# Mutating a helical minibinder against a Thalassococcus polyketide cyclase

An arginine stands out on the target's last helix, where it meets both hydrophobic and acidic side chains of the starting binder. The target is a Thalassococcus protein annotated as polyketide cyclase / dehydrase and lipid transport, possibly a single domain of it.

Target sequence: MEITAQEDIEGSLEQVFDGLSNFEQFERAILRRGVDVRRIDEVDEPTVGMRWASEFRYRGKTRQAEITLTRFDRPNAMQFQSTSAGLTVITDLECLSLSRSRTRVSITCTLKPKTLSARILVQSIKLARSSVQRKFRARASDFAREFEKKLKTG

Starting binder: MKSSLSFLAIFIISWIIFFQALAYSLEDSPDGESIPEVAKEVEEMLDDFDDFLDELEEELEEEDEDQ

In silico complex, binder last:
């Protein structure tokens, strides 16, 4: 099952892709909201095998997930993978040059269930697909516009 | 000059965590929840997550404006 968004951003292909692959700031912002995300690798630049450990509280319990960069094809594509609670989440980000100063970013979240409970979840998300898809796309637009502003001011 | 903020990377990671939180919710439940019941829970958690993203986005904008 896939949830998708597509946004066109004012910026060159390399400018947009390099901005998207600057992961340093997300750790601090998410920590303030009660989600601890930290690097668990020691690489100095984006590369396959870059990993984050996420720790968050959910329904009174502390939960953990690892997120791994599994593909990094600068300036065209990157892929993240996370598996927890029987659900594998694969996120593909692809950049396509539309012109010298415009880039299309396509984001695809693929949900792959590995257990019975995860299969029930995926079927239930299919039933709620229009709501999930709508919010995913609306938020992608919001965050893309803020990203675009930061590219222009830099 | 370090202009290094990536709102889209934060967006991506936040949604990964959201789907993982949904999976944990169902793993903790007894067998027997129906697909429509779980779908209703998905809608409710989606609304809560939407509020989380609003607050996160505001905090990121404030951080950048401060320095």

The binder has 67 residues and two helices. Helix 1 lies in a largely hydrophobic pocket of target strands and helices, while the acidic helix 2 meets that arginine, Arg139, and other basic target residues.

All structures here are models, and every gain, loss or lack of change is a computed estimate, not a measurement. Each mutant is built on and compared with the reference, the best design so far.

## L5S, F7Y, Y24Q

The L5S, F7Y, Y24Q mutant is expected to be a stronger binder and becomes the reference. Binder Gln24 gives up the tyrosine's packing against target Phe56, keeps the hydrogen bond to the Gln64 backbone, and adds bonds to Arg63 and Ser84. An amide may suit this polar patch better than a ring. Binder Tyr7 retains target Phe143, Glu146 and Phe147 and also reaches Lys150, while Ser5 only brushes target Gln25. The credit cannot be divided among them.

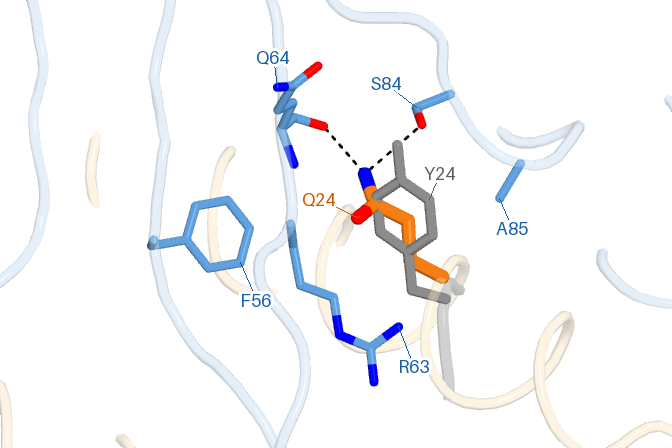
Y24Q, with the old side chain gray, the new one orange, and target Phe56, Arg63, Gln64, Ser84 and Ala85 blue. Throughout, dashed lines are the polar contacts of just the one model drawn; the discussion ignores those that don't recur across predictions.

## Y7H, I16A, E57F

Together, Y7H, I16A and E57F are predicted to be neutral, so the reference stays. Binder His7 loses target Phe147, and Ala16 surrenders most of the isoleucine's packing on the pocket's strands. Binder Phe57 removes a negative charge beside target Asp142 and Glu146, which may offset those losses.

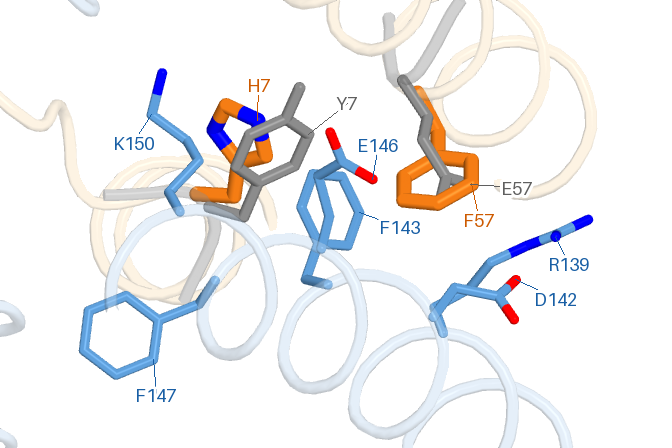
Y7H and E57F near target Arg139, Asp142, Phe143, Glu146, Phe147 and Lys150.

## I17L, D66R

I17L with D66R is expected to help, and both are carried forward. In helix 1, Leu17 keeps target Ser54 and trades Phe56 for Ile67; branching farther from the backbone may fit these strands better, and leucine generally favors helices. Binder position 66 has no lasting target contact as either residue, though an effect of its charge cannot be excluded.

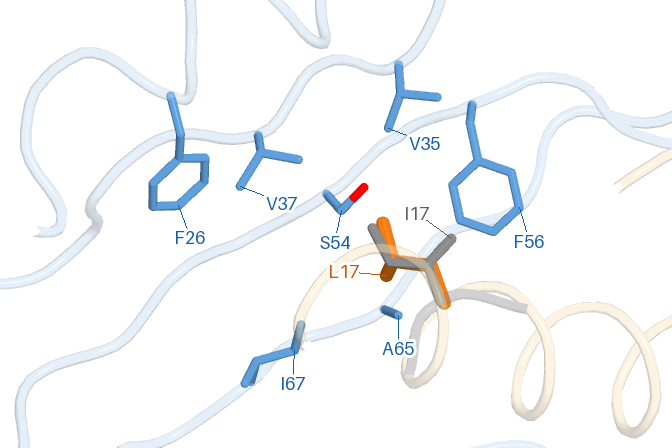
I17L among target Phe26, Val35, Val37, Ser54, Phe56, Ala65 and Ile67.

## L22S, M45F, L46I

L22S, M45F and L46I are predicted to be deleterious as a set and are dropped. Binder Ser22 still touches target Leu121, but in helix 2, Phe45 loses target Tyr58 and Ile46 loses Ser131. Binder Trp15 and Phe19 also lose target Lys135 and Val132, respectively, suggesting looser packing along that helix.

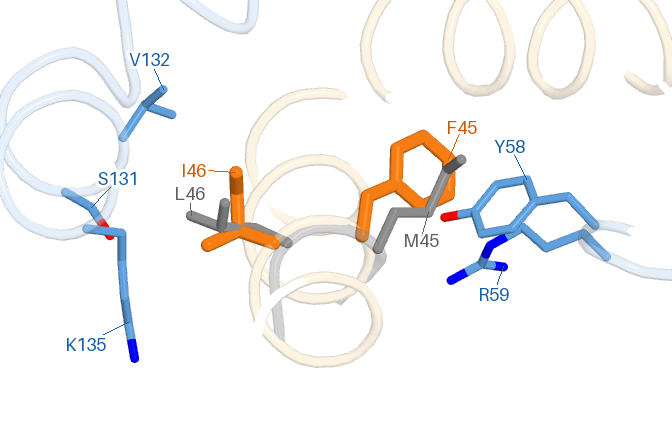
L46I and M45F with target Tyr58, Arg59, Ser131, Val132 and Lys135.

## S5R, V38R

No real change is expected from S5R and V38R, and neither is kept. Binder Arg5, in the opening loop, only grazes target Gln25, Ala29 and Lys150. Binder Arg38 replaces the valine's packing against target Ser124 with glancing contacts. Both sites apparently have room for a long, flexible side chain.

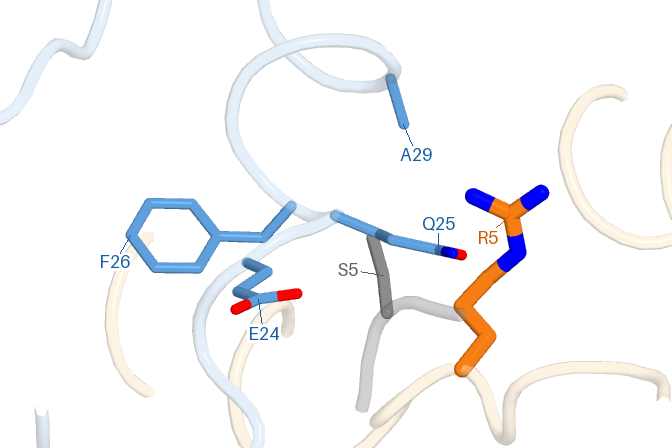
S5R near target Glu24, Gln25, Phe26 and Ala29.

## S6G, F19L, D64A

The S6G, F19L, D64A mutant is predicted to bind about as well as the reference, which stands. Binder Phe19 touches target Val89, Cys109, Leu111, Ile125 and Val132, whereas Leu19 keeps only Val89. Binder Ala64 loses the salt bridge to target Lys150, and Gly6 hydrogen-bonds to target Gln25 instead of Gly19. The contacts do not explain why these losses cost so little.

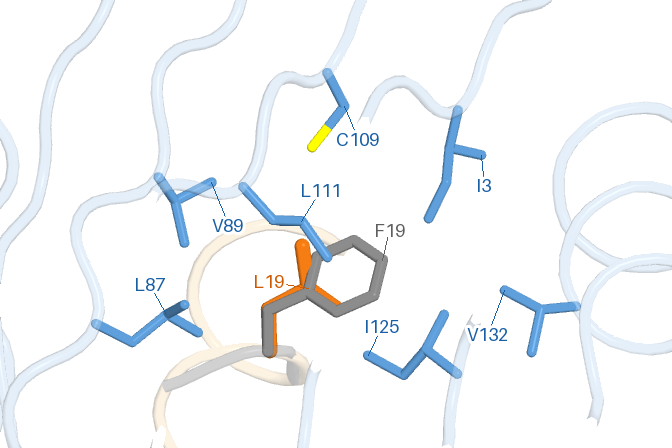
F19L among target Ile3, Leu87, Val89, Cys109, Leu111, Ile125 and Val132.

## E55D, E63A

E55D and E63A are expected neither to help nor to hurt, and are set aside. The shorter binder Asp55 preserves the salt bridge to target Arg33. Binder Ala63 loses the bridge to target Arg32, so that pairing near the end of helix 2 seems dispensable.

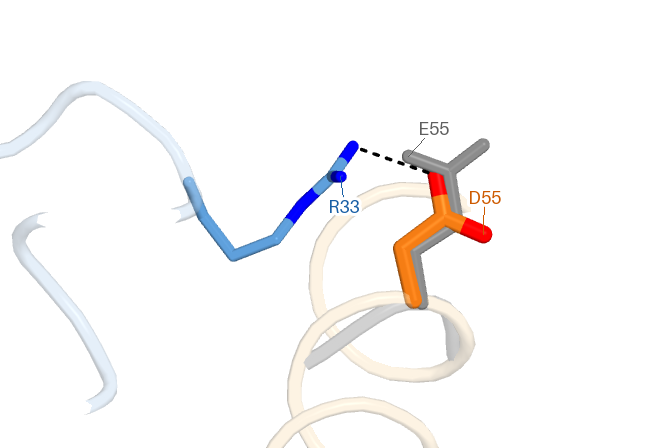
E55D beside target Arg33.

## L26V, I35V

The prediction for L26V with I35V is neutral, leaving the reference in place. Binder Val26 keeps target Leu121 and swaps Ile120 for Ser117. Binder Val35 retains the packing against target Gln123 and Ser124 and its backbone hydrogen bond to Ser124. Smaller hydrophobic residues seem sufficient here.

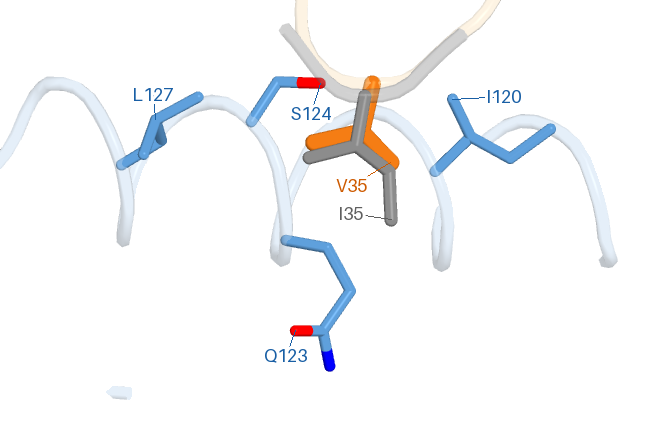
I35V with target Ile120, Gln123, Ser124 and Leu127.

## Q20T, D50Y

Q20T plus D50Y is expected to hurt and is discarded. Binder Gln20 hydrogen-bonds to the backbone of target Ser82, Ser84 and Leu87, bonds the shorter threonine does not make. Binder Tyr50 still rests against target Lys135 and Arg139 but cannot form the aspartate's salt bridges. Either loss could be responsible.

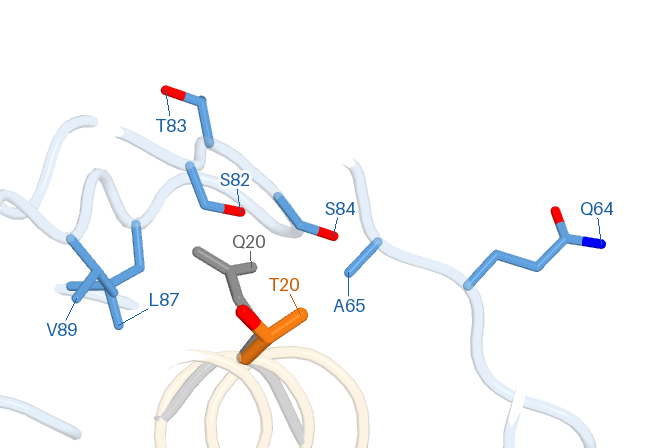
Q20T near target Gln64, Ala65, Ser82, Thr83, Ser84, Leu87 and Val89.

## Q20A, E57K, D64E

Q20A, E57K and D64E are predicted to be neutral overall and are not adopted. Binder Ala20 also forfeits the glutamine's hydrogen bonds. Binder Lys57 trades a salt bridge with target Arg139 for one with Asp142, relieving like-charge crowding, and Glu64 keeps the bridge to target Lys150. Either Lys57 compensates, or Gln20 matters less than it appears, which would point to D50Y in the previous mutant.

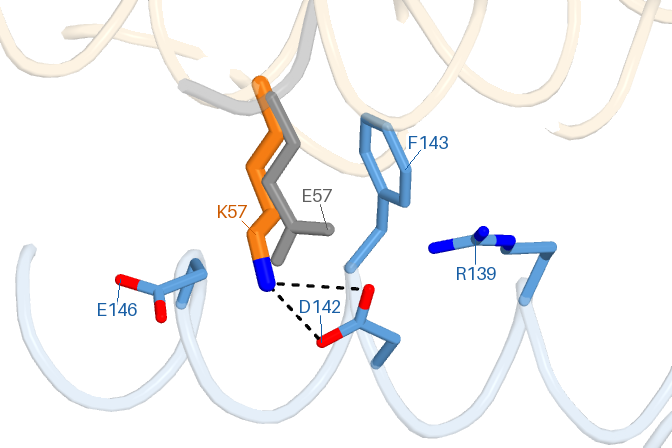
E57K with target Arg139, Asp142, Phe143 and Glu146.

## V38A, L53P

With V38A and L53P, the design is expected to be a much weaker binder, and the reference is retained. Binder Ala38 hardly reaches target Ser124, and Pro53 keeps target Arg139 but loses Phe143. Proline lacks the amide hydrogen a helix needs, making it the likelier cause. Binder Tyr7 and Leu8 both lose target Phe147, suggesting that the disturbance spreads to helix 1.

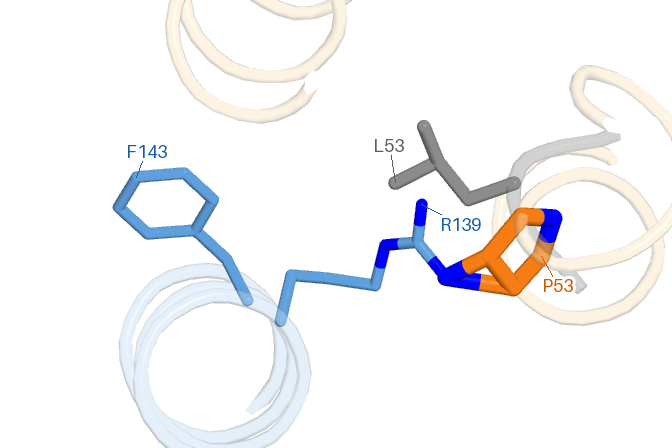
L53P beside target Arg139 and Phe143.

## E27Y, V38H, L46Y

E27Y, V38H and L46Y are predicted to be strongly deleterious and go no further. Binder Tyr27 gains a hydrogen bond to the target Ala85 backbone, and His38 shifts from target Ser124 to Ile120. Binder Tyr46 keeps target Lys135 but loses Ser131 and Val132. As in the L46I mutant, binder Trp15 and Phe19 lose contacts too, hinting that leucine's shape matters at 46.

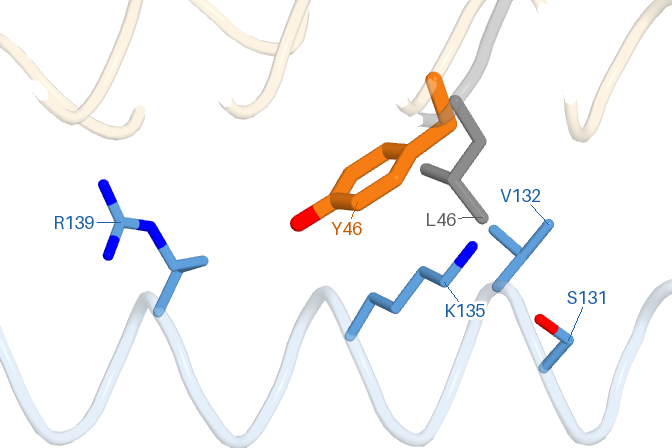
L46Y with target Ser131, Val132, Lys135 and Arg139.

## E43W, L46W

The E43W, L46W mutant is expected to be a weaker binder and is rejected. Binder Trp43 spreads over target Ala128, Ser131, Val132 and Lys135 but loses the glutamate's hydrogen bond to Ser131. Binder Trp46 touches only Lys135. Neighboring indoles may be too bulky against this target helix.

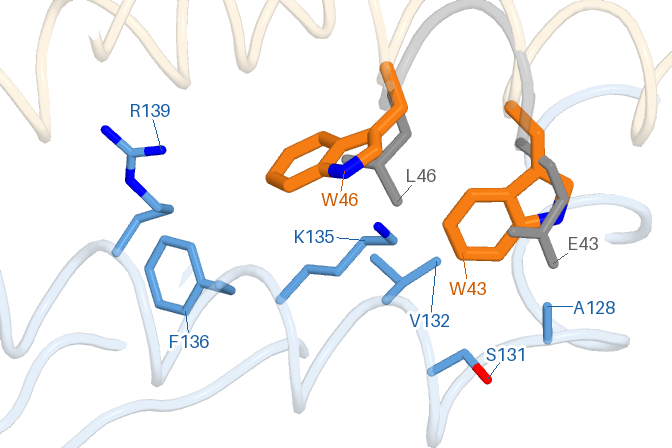
E43W and L46W along target Ala128, Ser131, Val132, Lys135, Phe136 and Arg139.

## S3H, D47Y

Predicted binding is essentially unchanged by S3H and D47Y, so the reference holds. Binder His3 loses the serine's hydrogen bond to target Gln25. Binder Asp47 only skims target Lys135, and Tyr47 finds no stable partner. Both positions appear peripheral.

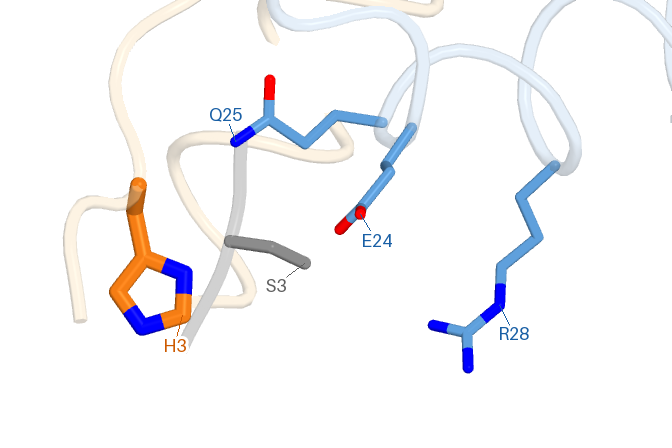
S3H near target Glu24, Gln25 and Arg28.

## S14L, M45W

S14L and M45W are expected to make little difference and are left out. Binder Leu14 settles against target Ile30, which serine scarcely reaches, and Trp45 keeps target Tyr58 while losing Arg59. Binder Trp15, Ile16 and Gln20 each give up some packing, perhaps cancelling the gain.

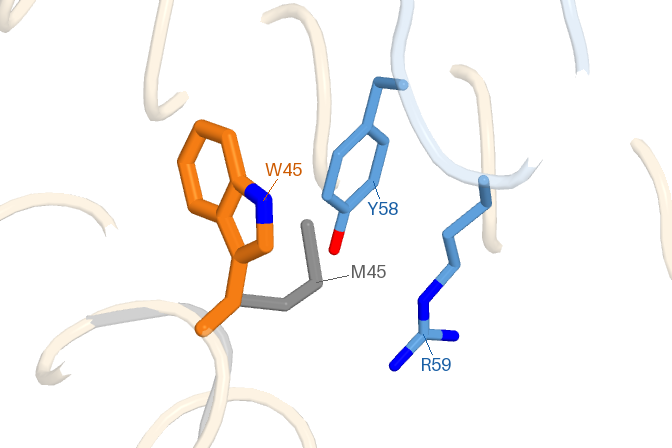
M45W beside target Tyr58 and Arg59.

## D47E, E55T

D47E with E55T is predicted to be neutral and is not retained. The longer binder Glu47 forms a salt bridge with target Lys135, while Thr55 still touches target Arg33 but loses its bridge. The changes may cancel, or both may be minor.

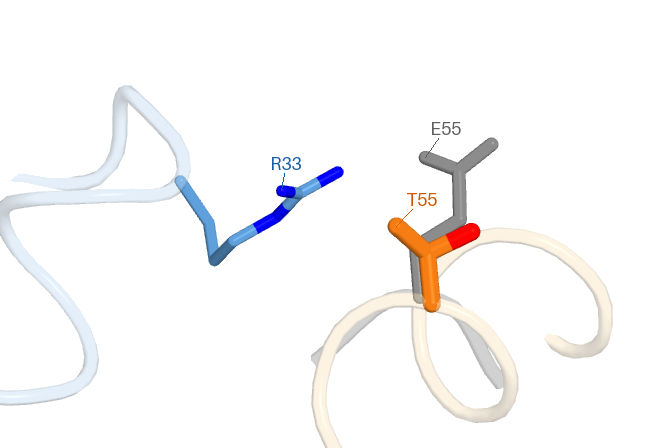
E55T next to target Arg33.

## E41Q, F52A, E55S

Combining E41Q, F52A and E55S is expected to have no clear effect, and the reference remains. In helix 2, the salt bridges to target Arg59 and Arg33 disappear, as does Phe52's packing against target Arg33 and Val35. These contacts apparently contribute little.

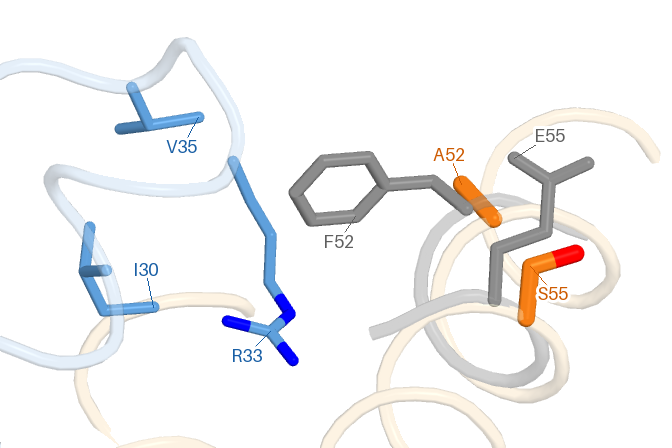
F52A and E55S near target Ile30, Arg33 and Val35.

## A9I, I10A

A9I and I10A are predicted to be beneficial and enter the reference. In helix 1, Ala9 touches only target Phe23, whereas Ile9 also reaches Phe26 and Phe80. Binder Ala10 maintains contact with Phe26. Moving the bulk one position along plausibly fills this aromatic corner better, though neither mutation is tested alone.

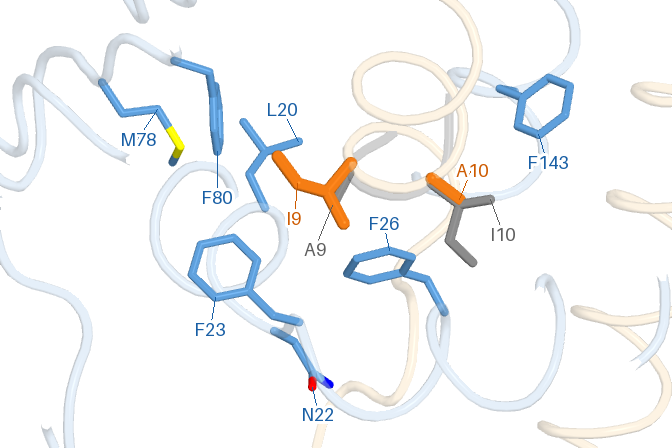
A9I and I10A with target Leu20, Asn22, Phe23, Phe26, Met78, Phe80 and Phe143.

## F19W, I35D, L60M

F19W, I35D and L60M are expected to hurt, and the reference is kept. Binder Trp19 gains target Ile3 but loses Cys109. Binder Asp35 loses the packing against target Gln123 and Ser124 and the backbone hydrogen bond, all of which valine preserves. Binder Met60 loses target Phe26 and only brushes Ala29. Lost hydrophobic contact in helix 2 is a plausible cause, but the tryptophan may contribute.

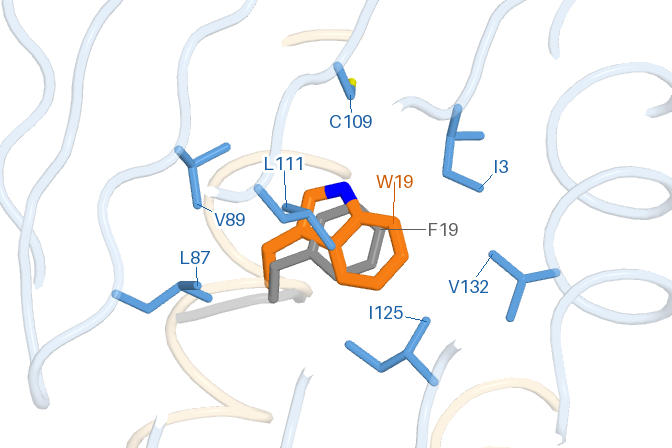
F19W among target Ile3, Leu87, Val89, Cys109, Leu111, Ile125 and Val132.

## The resulting design

The best design carries L5S, F7Y, A9I, I10A, I17L, Y24Q and D66R. It is expected to be a much stronger binder than the start, and its interface is predicted with confidence.

Final binder: MKSSSSYLIAFIISWILFFQALAQSLEDSPDGESIPEVAKEVEEMLDDFDDFLDELEEELEEEDERQ

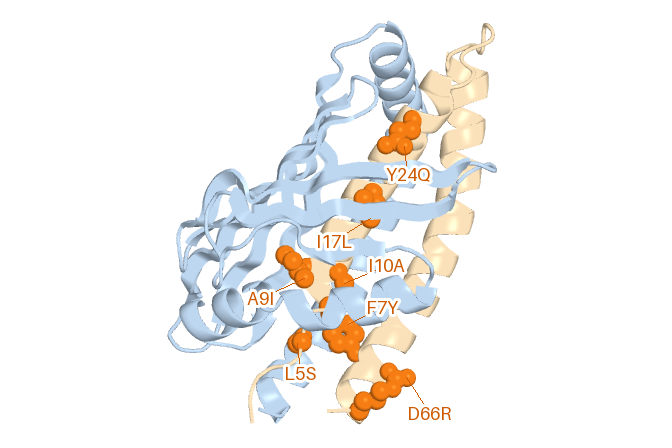
The final complex, with the target pale blue, the binder pale orange, and side chains that differ from the start as orange spheres.

## What this target wants

The predictions favor a hydrophobic helix 1 fitted to the pocket: Ile9, with a small Ala10, against target Phe23, Phe26 and Phe80, and Leu17 against target Ser54 and Ile67. Binder Leu8, Phe11, Ile12, Ile13 and Trp15 complete this core but are never varied. Binder Tyr7 suits the surface around target Phe143 and Lys150, and Gln24 the polar patch at target Arg63, Gln64 and Ser84.

On helix 2, they favor Leu46 against target Ser131 and Val132, an aliphatic residue at 35, leucines at 53 and 60, and Asp50 paired with target Lys135 and Arg139. The salt bridges from binder positions 41, 55, 63 and 64 look optional.

The predictions disfavor proline within helix 2, aromatic or beta-branched residues at 46, and the combinations that remove the charge at 50 or put an acid at 35. Because the mutations come in groups, each single-position preference remains an inference.